Client: The target is a CMP/dCMP-type deaminase domain-containing protein from a viral metagenome: MIFYFKIKIYIKLNMCYIKTRRQAESQNQEDEIEINKKHQLFLDIAAETAKFSTMQQKHGAVVVHKNKVIACGFNYTTHFLNDNNSIHAEVAAITQVLKNKNILNECDIYVVRIAPQRFNNCLKMSKPCDKCTRFIKKYNIRKTYYSTNYEYDYNYLNI

The starting minibinder is: DPVEELEKKLMKAAKEAKKELKKKGKKDKIKAVQKVLAKARRASKEFAKKGDDDEVEELMSIAQRLIAILAQIILQ

Modelled complex:
């Protein structure tokens, strides 16, 4: 009788622990799914931004602060007939925030490249170049996410 | 002057679209925003052909601001 009762208490305590662990794991999965949906939404907005580029390699970037898009940029050129340097999407987006640069360390940036319209604007890998990466670091931007060649996928910079 | 008039029209349309679409589901908002952005994209392309470098730069700035305003419709 006493031995059986002690076994029941032990099983009950272990079942409670297992339930708590499963609840934590289930909550983490829901949070991860919701975070992934949020990242994908910002990447989709960056892809729509990229469609405005008239350049062959179309890039879009969005700057996000507290889940709000505060700037969008796409790559373009300013002078067709001279030593034109293209404006990169990352630079165009970040430059719009420089009046309030104090918030940039709380911002994330999302970068996308798309194929031309004849290829249905499918996603292409868009890892920021070294110059853009240094620009992102200069302003202490919190996180940088970028498109891969696969739908519903992304990567991030370790900086 | 003509760029300023276009800016006012696009920003007004974007704000009205944001107001009308607040109650819709996320998928419907994305689709509606894409339609407005397609119209803006066509207009920007036509202006970019005609404008000088300063007008093109200003148009690019307007387009980028429009995209950011419409993105808020998707995010609620």
């Amino acid at each position: 009788m006493i031995f059986y009762f002690k076994i029941k208490i032990y099983i009950k305590l272990n079942m409670c622990y297992i339930k708590t662990r499963r609840q934590a794991e289930s909550q983490n999965q829901e949070d991860e799914i919701e975070i992934n949906k949020k990242h994908q939404l910002f990447l989709d907005i960056a892809a729509e931004t990229a469609k405005f580029s008239t350049m062959q390699q179309k890039h879009g970037a969005v700057v996000v602060h507290k889940n709000k898009v505060i700037a969008c940029g796409f790559n373009y050129t300013t002078h067709f007939l001279n030593d034109n340097n293209s404006i990169h999407a990352e630079v165009a987006a970040i430059t719009q925030v420089l009046k309030n640069k104090n918030i940039l360390n709380e911002c994330d940036i999302y970068v996308v490249r798309i194929a031309p319209q004849r290829f249905n604007n499918c996603l292409k890998m868009s890892k920021p170049c070294d110059k853009c990466t240094r620009f992102i670091k200069k302003y202490n931007i919190r996180k940088t996410y970028y498109s891969t060649n696969y739908e519903y996928d992304y990567n991030y910079l370790n900086i | 002057d003509p760029v300023e008039e276009l800016e006012k029209k696009l920003m007004k349309a974007a704000k009205e679209a944001k107001k009308e679409l607040k109650k819709k589901g996320k998928k419907d908002k994305i689709k509606a925003v894409q339609k407005v952005l397609a119209k803006a994209r066509r207009a920007s392309k036509e202006f970019a052909k005609k404008g000088d470098d300063d007008e093109v730069e200003e148009l690019m700035s307007i387009a980028q601001r429009l995209i950011a305003i419409l993105a808020q419709i998707i995010l609620q």

Consultant: All structures and binding effects here are computed rather than measured, and may be mistaken.

Client: How does binding shift, if at all, with Q64H in the binder?

Consultant: It is predicted to shift downward. In helix 3, histidine keeps glutamine's hydrogen bond to the target's F74 backbone but trades target C72 for Y76, so that bond alone seems insufficient. The starting design remains the parent.

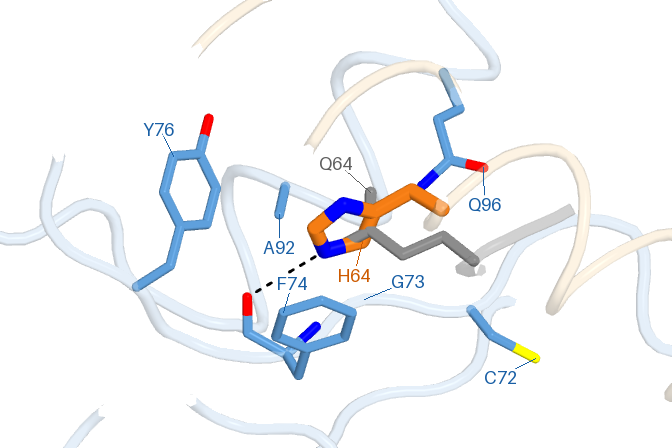
Q64H, with the old side chain gray, the new orange, and target residues including C72, F74 and Y76 blue. These views use one predicted model apiece and draw its polar contacts as dashes; the discussion ignores those that don't recur across predictions.

Client: Were the binder to carry E57V+I67L, how would it fare?

Consultant: Likely better, and it becomes the parent. Both changes lie in helix 3. Valine gives up a hydrogen bond to target Y76, while leucine leaves target T49 but stays against the hydrophobic F52, C72 and F74. These contacts don't explain the gain.

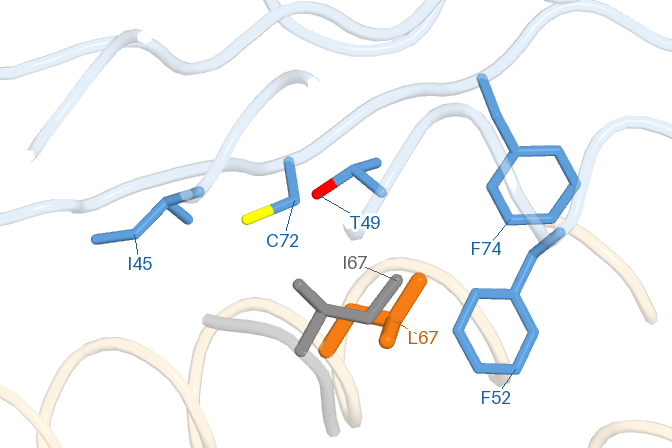
I67L beside target T49, F52, C72 and F74.

Client: Is Q34D+L37M+L67F predicted to bind more strongly?

Consultant: No, it appears weaker, so the parent stays. The bulkier F67 reaches target F5, E48 and T49 but leaves F74. The binder repositions, and its helix 2 residues 34, 37 and 41 lose touch with target F52. No single change can be blamed.

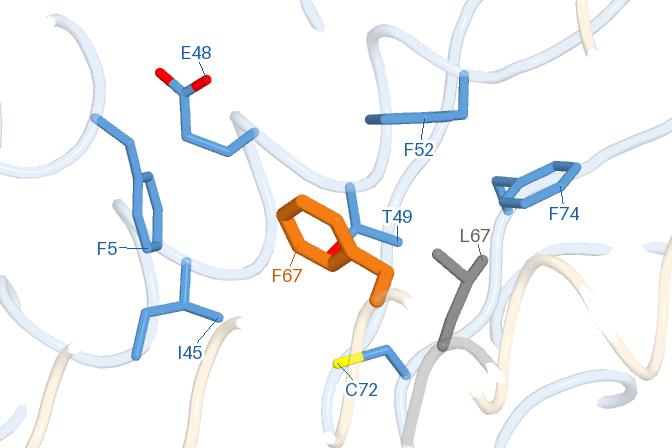
L67F among target F5, E48, T49, F52 and F74.

Client: Claim: L37R binds better than the parent. Agree or disagree?

Consultant: Agree, it is predicted to bind better and carries forward. Leucine rests on target F52, whereas arginine makes no lasting contact. The binder resettles and helix 1 engages: P2 meets target F80, L6 meets target F52, and K9 hydrogen-bonds to the target's K51 backbone. The benefit is probably indirect.

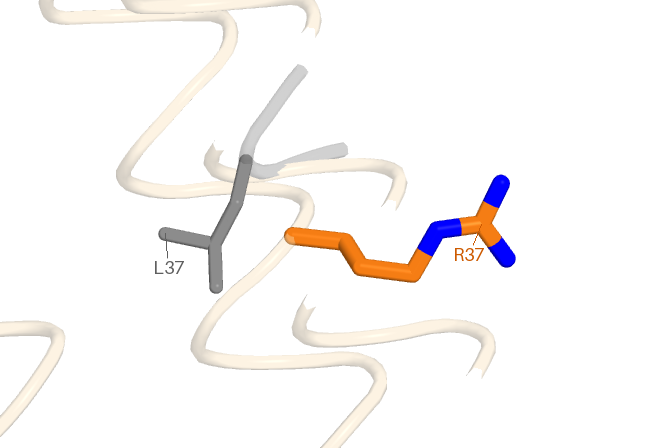
L37R, with the old binder overlaid on the new pose.

Client: Which way does L10E+A68V move binding, if at all?

Consultant: Sharply downward in the prediction, so both are dropped. Binder L10 lies against target F52; glutamate doesn't, and the new helix 1 contacts vanish as the binder moves. V68 keeps alanine's partners and adds target I70. A charge plausibly suits the aromatic F52 poorly, though neither change is isolated.

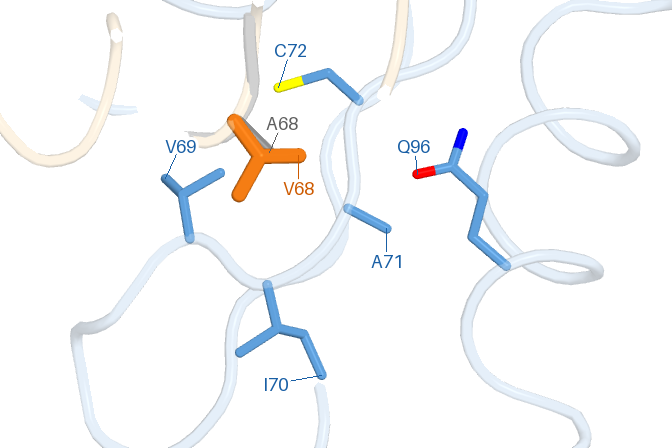
A68V beside target I70, A71 and C72.

Client: How would P2D+L6Y fare against the parent?

Consultant: Likely worse, so neither is kept. Aspartate touches target F80 as proline does. Tyrosine stays on target F52, hydrogen-bonds to its backbone and reaches target T54. Binder A68 loses target A71, but the contacts offer no clear cause.

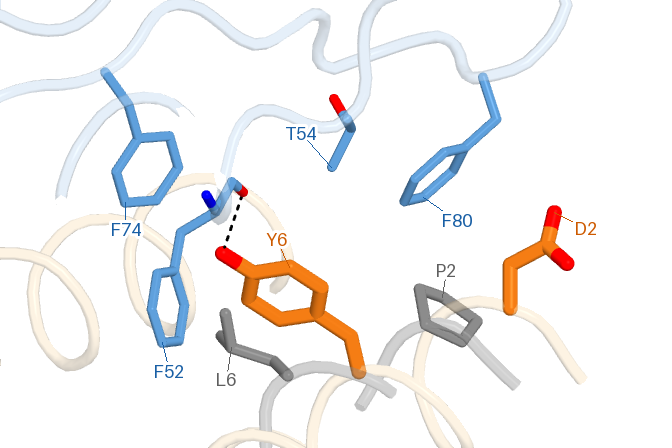
L6Y and P2D with target F52, T54 and F80.

Client: Is K9R+L10M+A63D expected to bind more strongly?

Consultant: No, it appears far weaker and is discarded. It cannot be placed reliably, so its contacts are unknown. In the parent, K9 and L10 touch target F52, and A63 touches target F74. Burying aspartate against that ring could be costly, though the other changes may contribute.

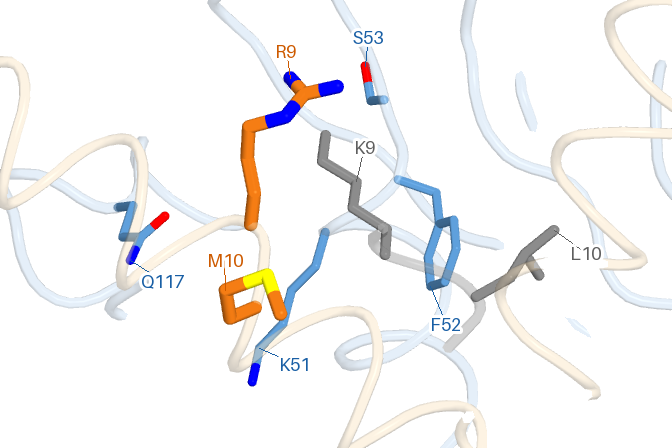
K9R and L10M overlaid on the parent's pose, near target K51, F52 and S53.

Client: Claim: L67K+A68P improves on the parent. Agree or disagree?

Consultant: Disagree; predicted binding is much worse, with no dependable placement, and the parent stands. The original residues cover target T49, F52, A71, C72 and F74. Lysine would bring charge to this largely nonpolar patch, and proline probably disrupts helix 3.

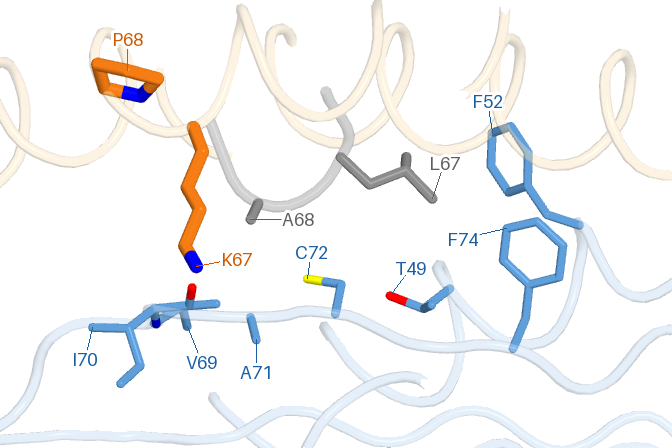
L67K and A68P overlaid on the parent's pose, near target F52, A71, C72 and F74.

Client: How does binding respond to V57N+Q64R?

Consultant: It is predicted to fall steeply, so the parent stays. No trustworthy arrangement emerges. Binder V57 only grazes the target, whereas Q64 fits along target C72, G73 and F74 with a backbone hydrogen bond. Arginine may be too long for that fit.

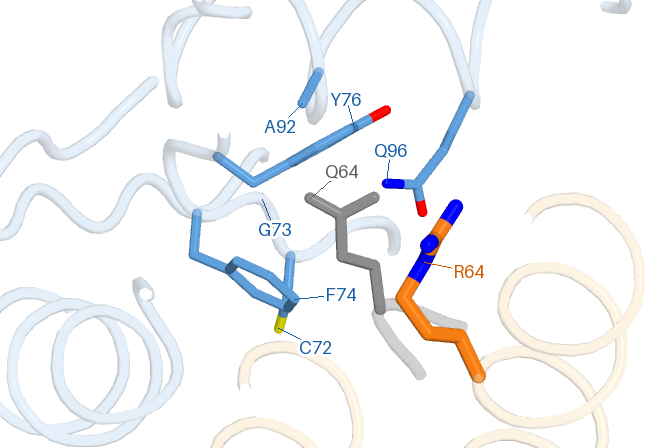
Q64R overlaid on the parent's pose, near target C72, G73 and F74.

Client: Were the binder to carry R37L+A68L+L75Q, how would it do?

Consultant: Likely better, making it the new parent. Q75 exchanges leucine's hydrophobic contacts for hydrogen bonds to the target's N67 and V69 backbone, a job suited to an amide. Position 68 moves from target A71 and C72 to V69 and I70. L37 regains target F52 as the binder shifts and helix 1 loses contacts. This step cannot apportion the credit.

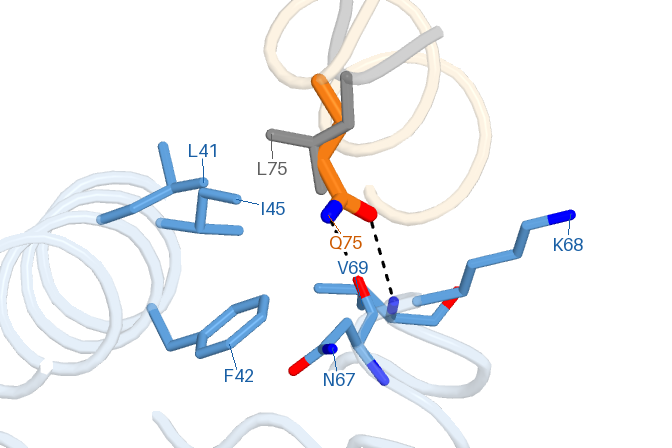
L75Q near target L41, I45, N67 and V69.

Client: Is Q64D+L67M+L68V predicted to bind more tightly?

Consultant: No, it looks far weaker and is set aside. The shorter D64 hydrogen-bonds to target Q96 instead of the F74 backbone. M67 trades target F74 for E48, and V68 trades target V69 for A71 and C72. A looser hold on F74 is one possible reason.

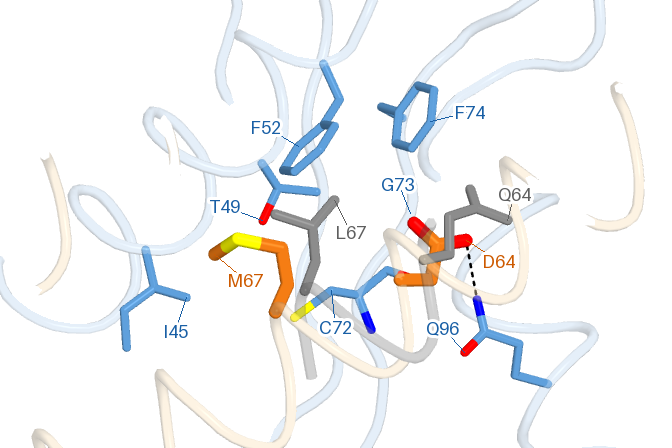
Q64D and L67M with target F52, C72, F74 and Q96.

Client: Claim: L37N+L68M is a better binder than the parent. Do you agree?

Consultant: I disagree; it is computed to bind much worse and isn't retained. Asparagine still touches target F52, but a polar amide probably matches that ring less well than leucine. Methionine swaps target V69 for A71, and binder R41 loses its hydrogen bond to the target's K51 backbone. Either change could be responsible.

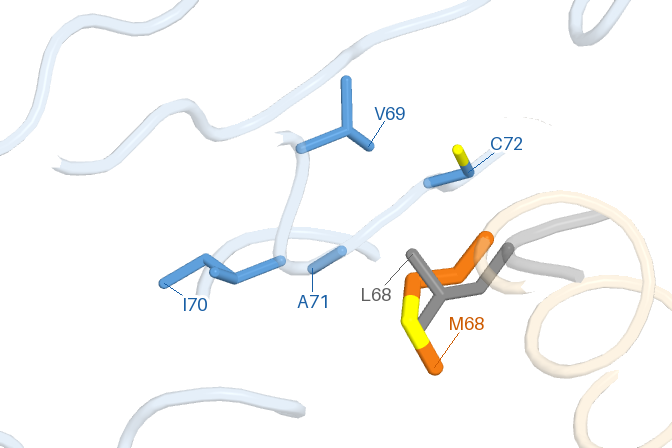
L68M beside target V69, I70, A71 and C72.

Client: Does M60K shift binding at all?

Consultant: Predicted binding stays about level, so the parent keeps methionine. Both side chains lie against target F74 and Y76, suggesting that lysine's long hydrocarbon stem can substitute at this helix 3 position.

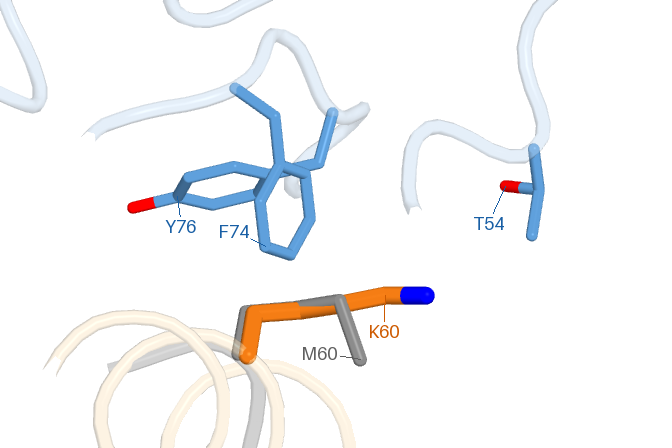
M60K with target T54, F74 and Y76.

Client: With L37R+S44M, how would the binder compare?

Consultant: Likely better, and both carry forward. Position 37 again releases target F52, binder L6 takes it up, and binder P2 and V3 meet target F80. This echoes L37R alone. Position 44, in helix 2, has no stable target contact before or after, so its contribution is unclear.

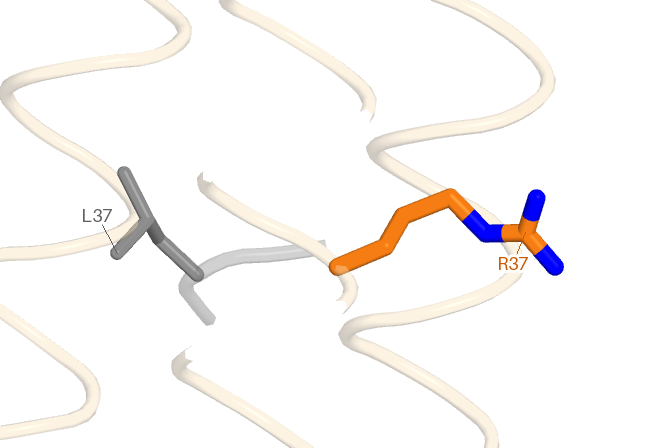
L37R, with the previous binder superimposed on the new pose.

Client: Is A40G+D53P predicted to strengthen binding?

Consultant: No, it appears to weaken it, and the parent stands. Binder D53 touches target H79 and F80 and hydrogen-bonds to the F80 and L81 backbone. Proline loses those bonds and only brushes that loop. Position 40 stays out of contact, though glycine could loosen helix 2.

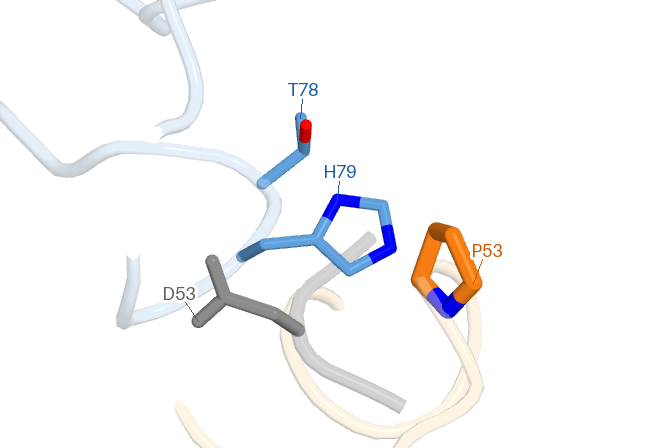
D53P near target T78 and H79, with the old binder overlaid on the new pose.

Client: Claim: Q34K+M60K binds better than the parent. Agree or disagree?

Consultant: Disagree; it is expected to bind worse and is dropped. Neither residue at 34 holds the target. In this parent, M60 also reaches target F80, which lysine loses. Binder P2, V3 and L6 disengage too, although R37 gains a salt bridge with target E48. M60K alone is neutral in the earlier parent, so the cost may come from Q34K or the altered setting.

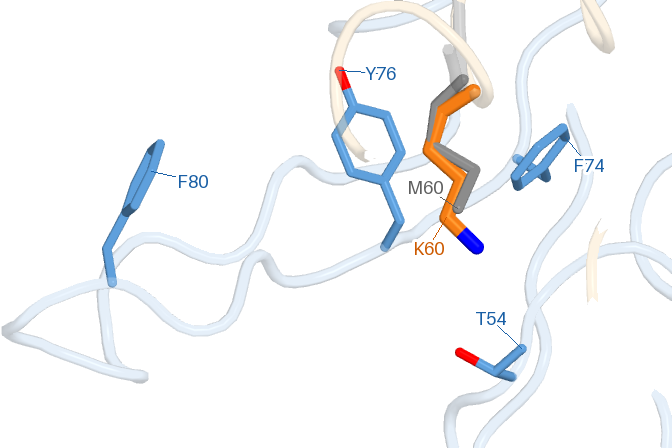
M60K with target F74, Y76 and F80.

Client: Which design is best overall?

Consultant: The one carrying L37R+S44M+E57V+I67L+A68L+L75Q, which has a confidently modelled interface and is predicted to bind far better than the start: DPVEELEKKLMKAAKEAKKELKKKGKKDKIKAVQKVRAKARRAMKEFAKKGDDDEVVELMSIAQRLLLILAQIIQQ

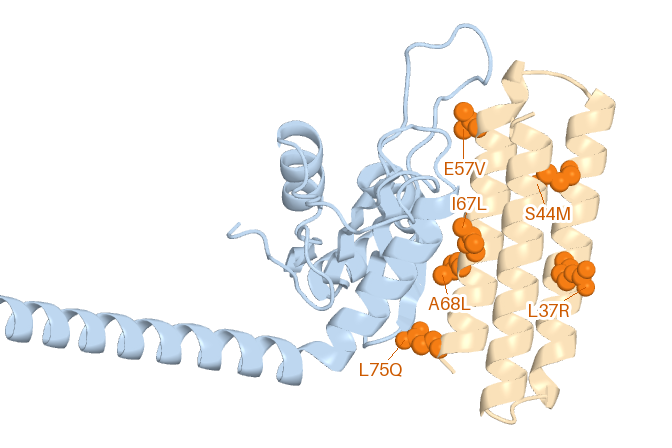
The final complex, with the target pale blue, the binder pale orange, and side chains differing from the start as orange spheres.

Client: What does this target want from a binder?

Consultant: The predictions favor nonpolar cover for its aromatic residues. Binder L6, L10 and L67 cover target F52; binder M60, A63 and L67 cover target F74; and binder P2, V3, F47 and V56 meet target F80. Binder L68 lies along the target strand from V69 to C72. Arginine at binder 37 seems to help indirectly, by letting helix 1 engage.

They also favor polar side chains that hydrogen-bond to the target's backbone: binder Q64 to F74, binder Q75 to N67 and V69, and binder D53 to F80 and L81.

They disfavor replacing binder Q64. With less certainty, because these changes come in combinations, they disfavor charge at binder 10, 63 or 67, aromatic bulk at 6 or 67, proline at 53 or 68, and valine or methionine at 68.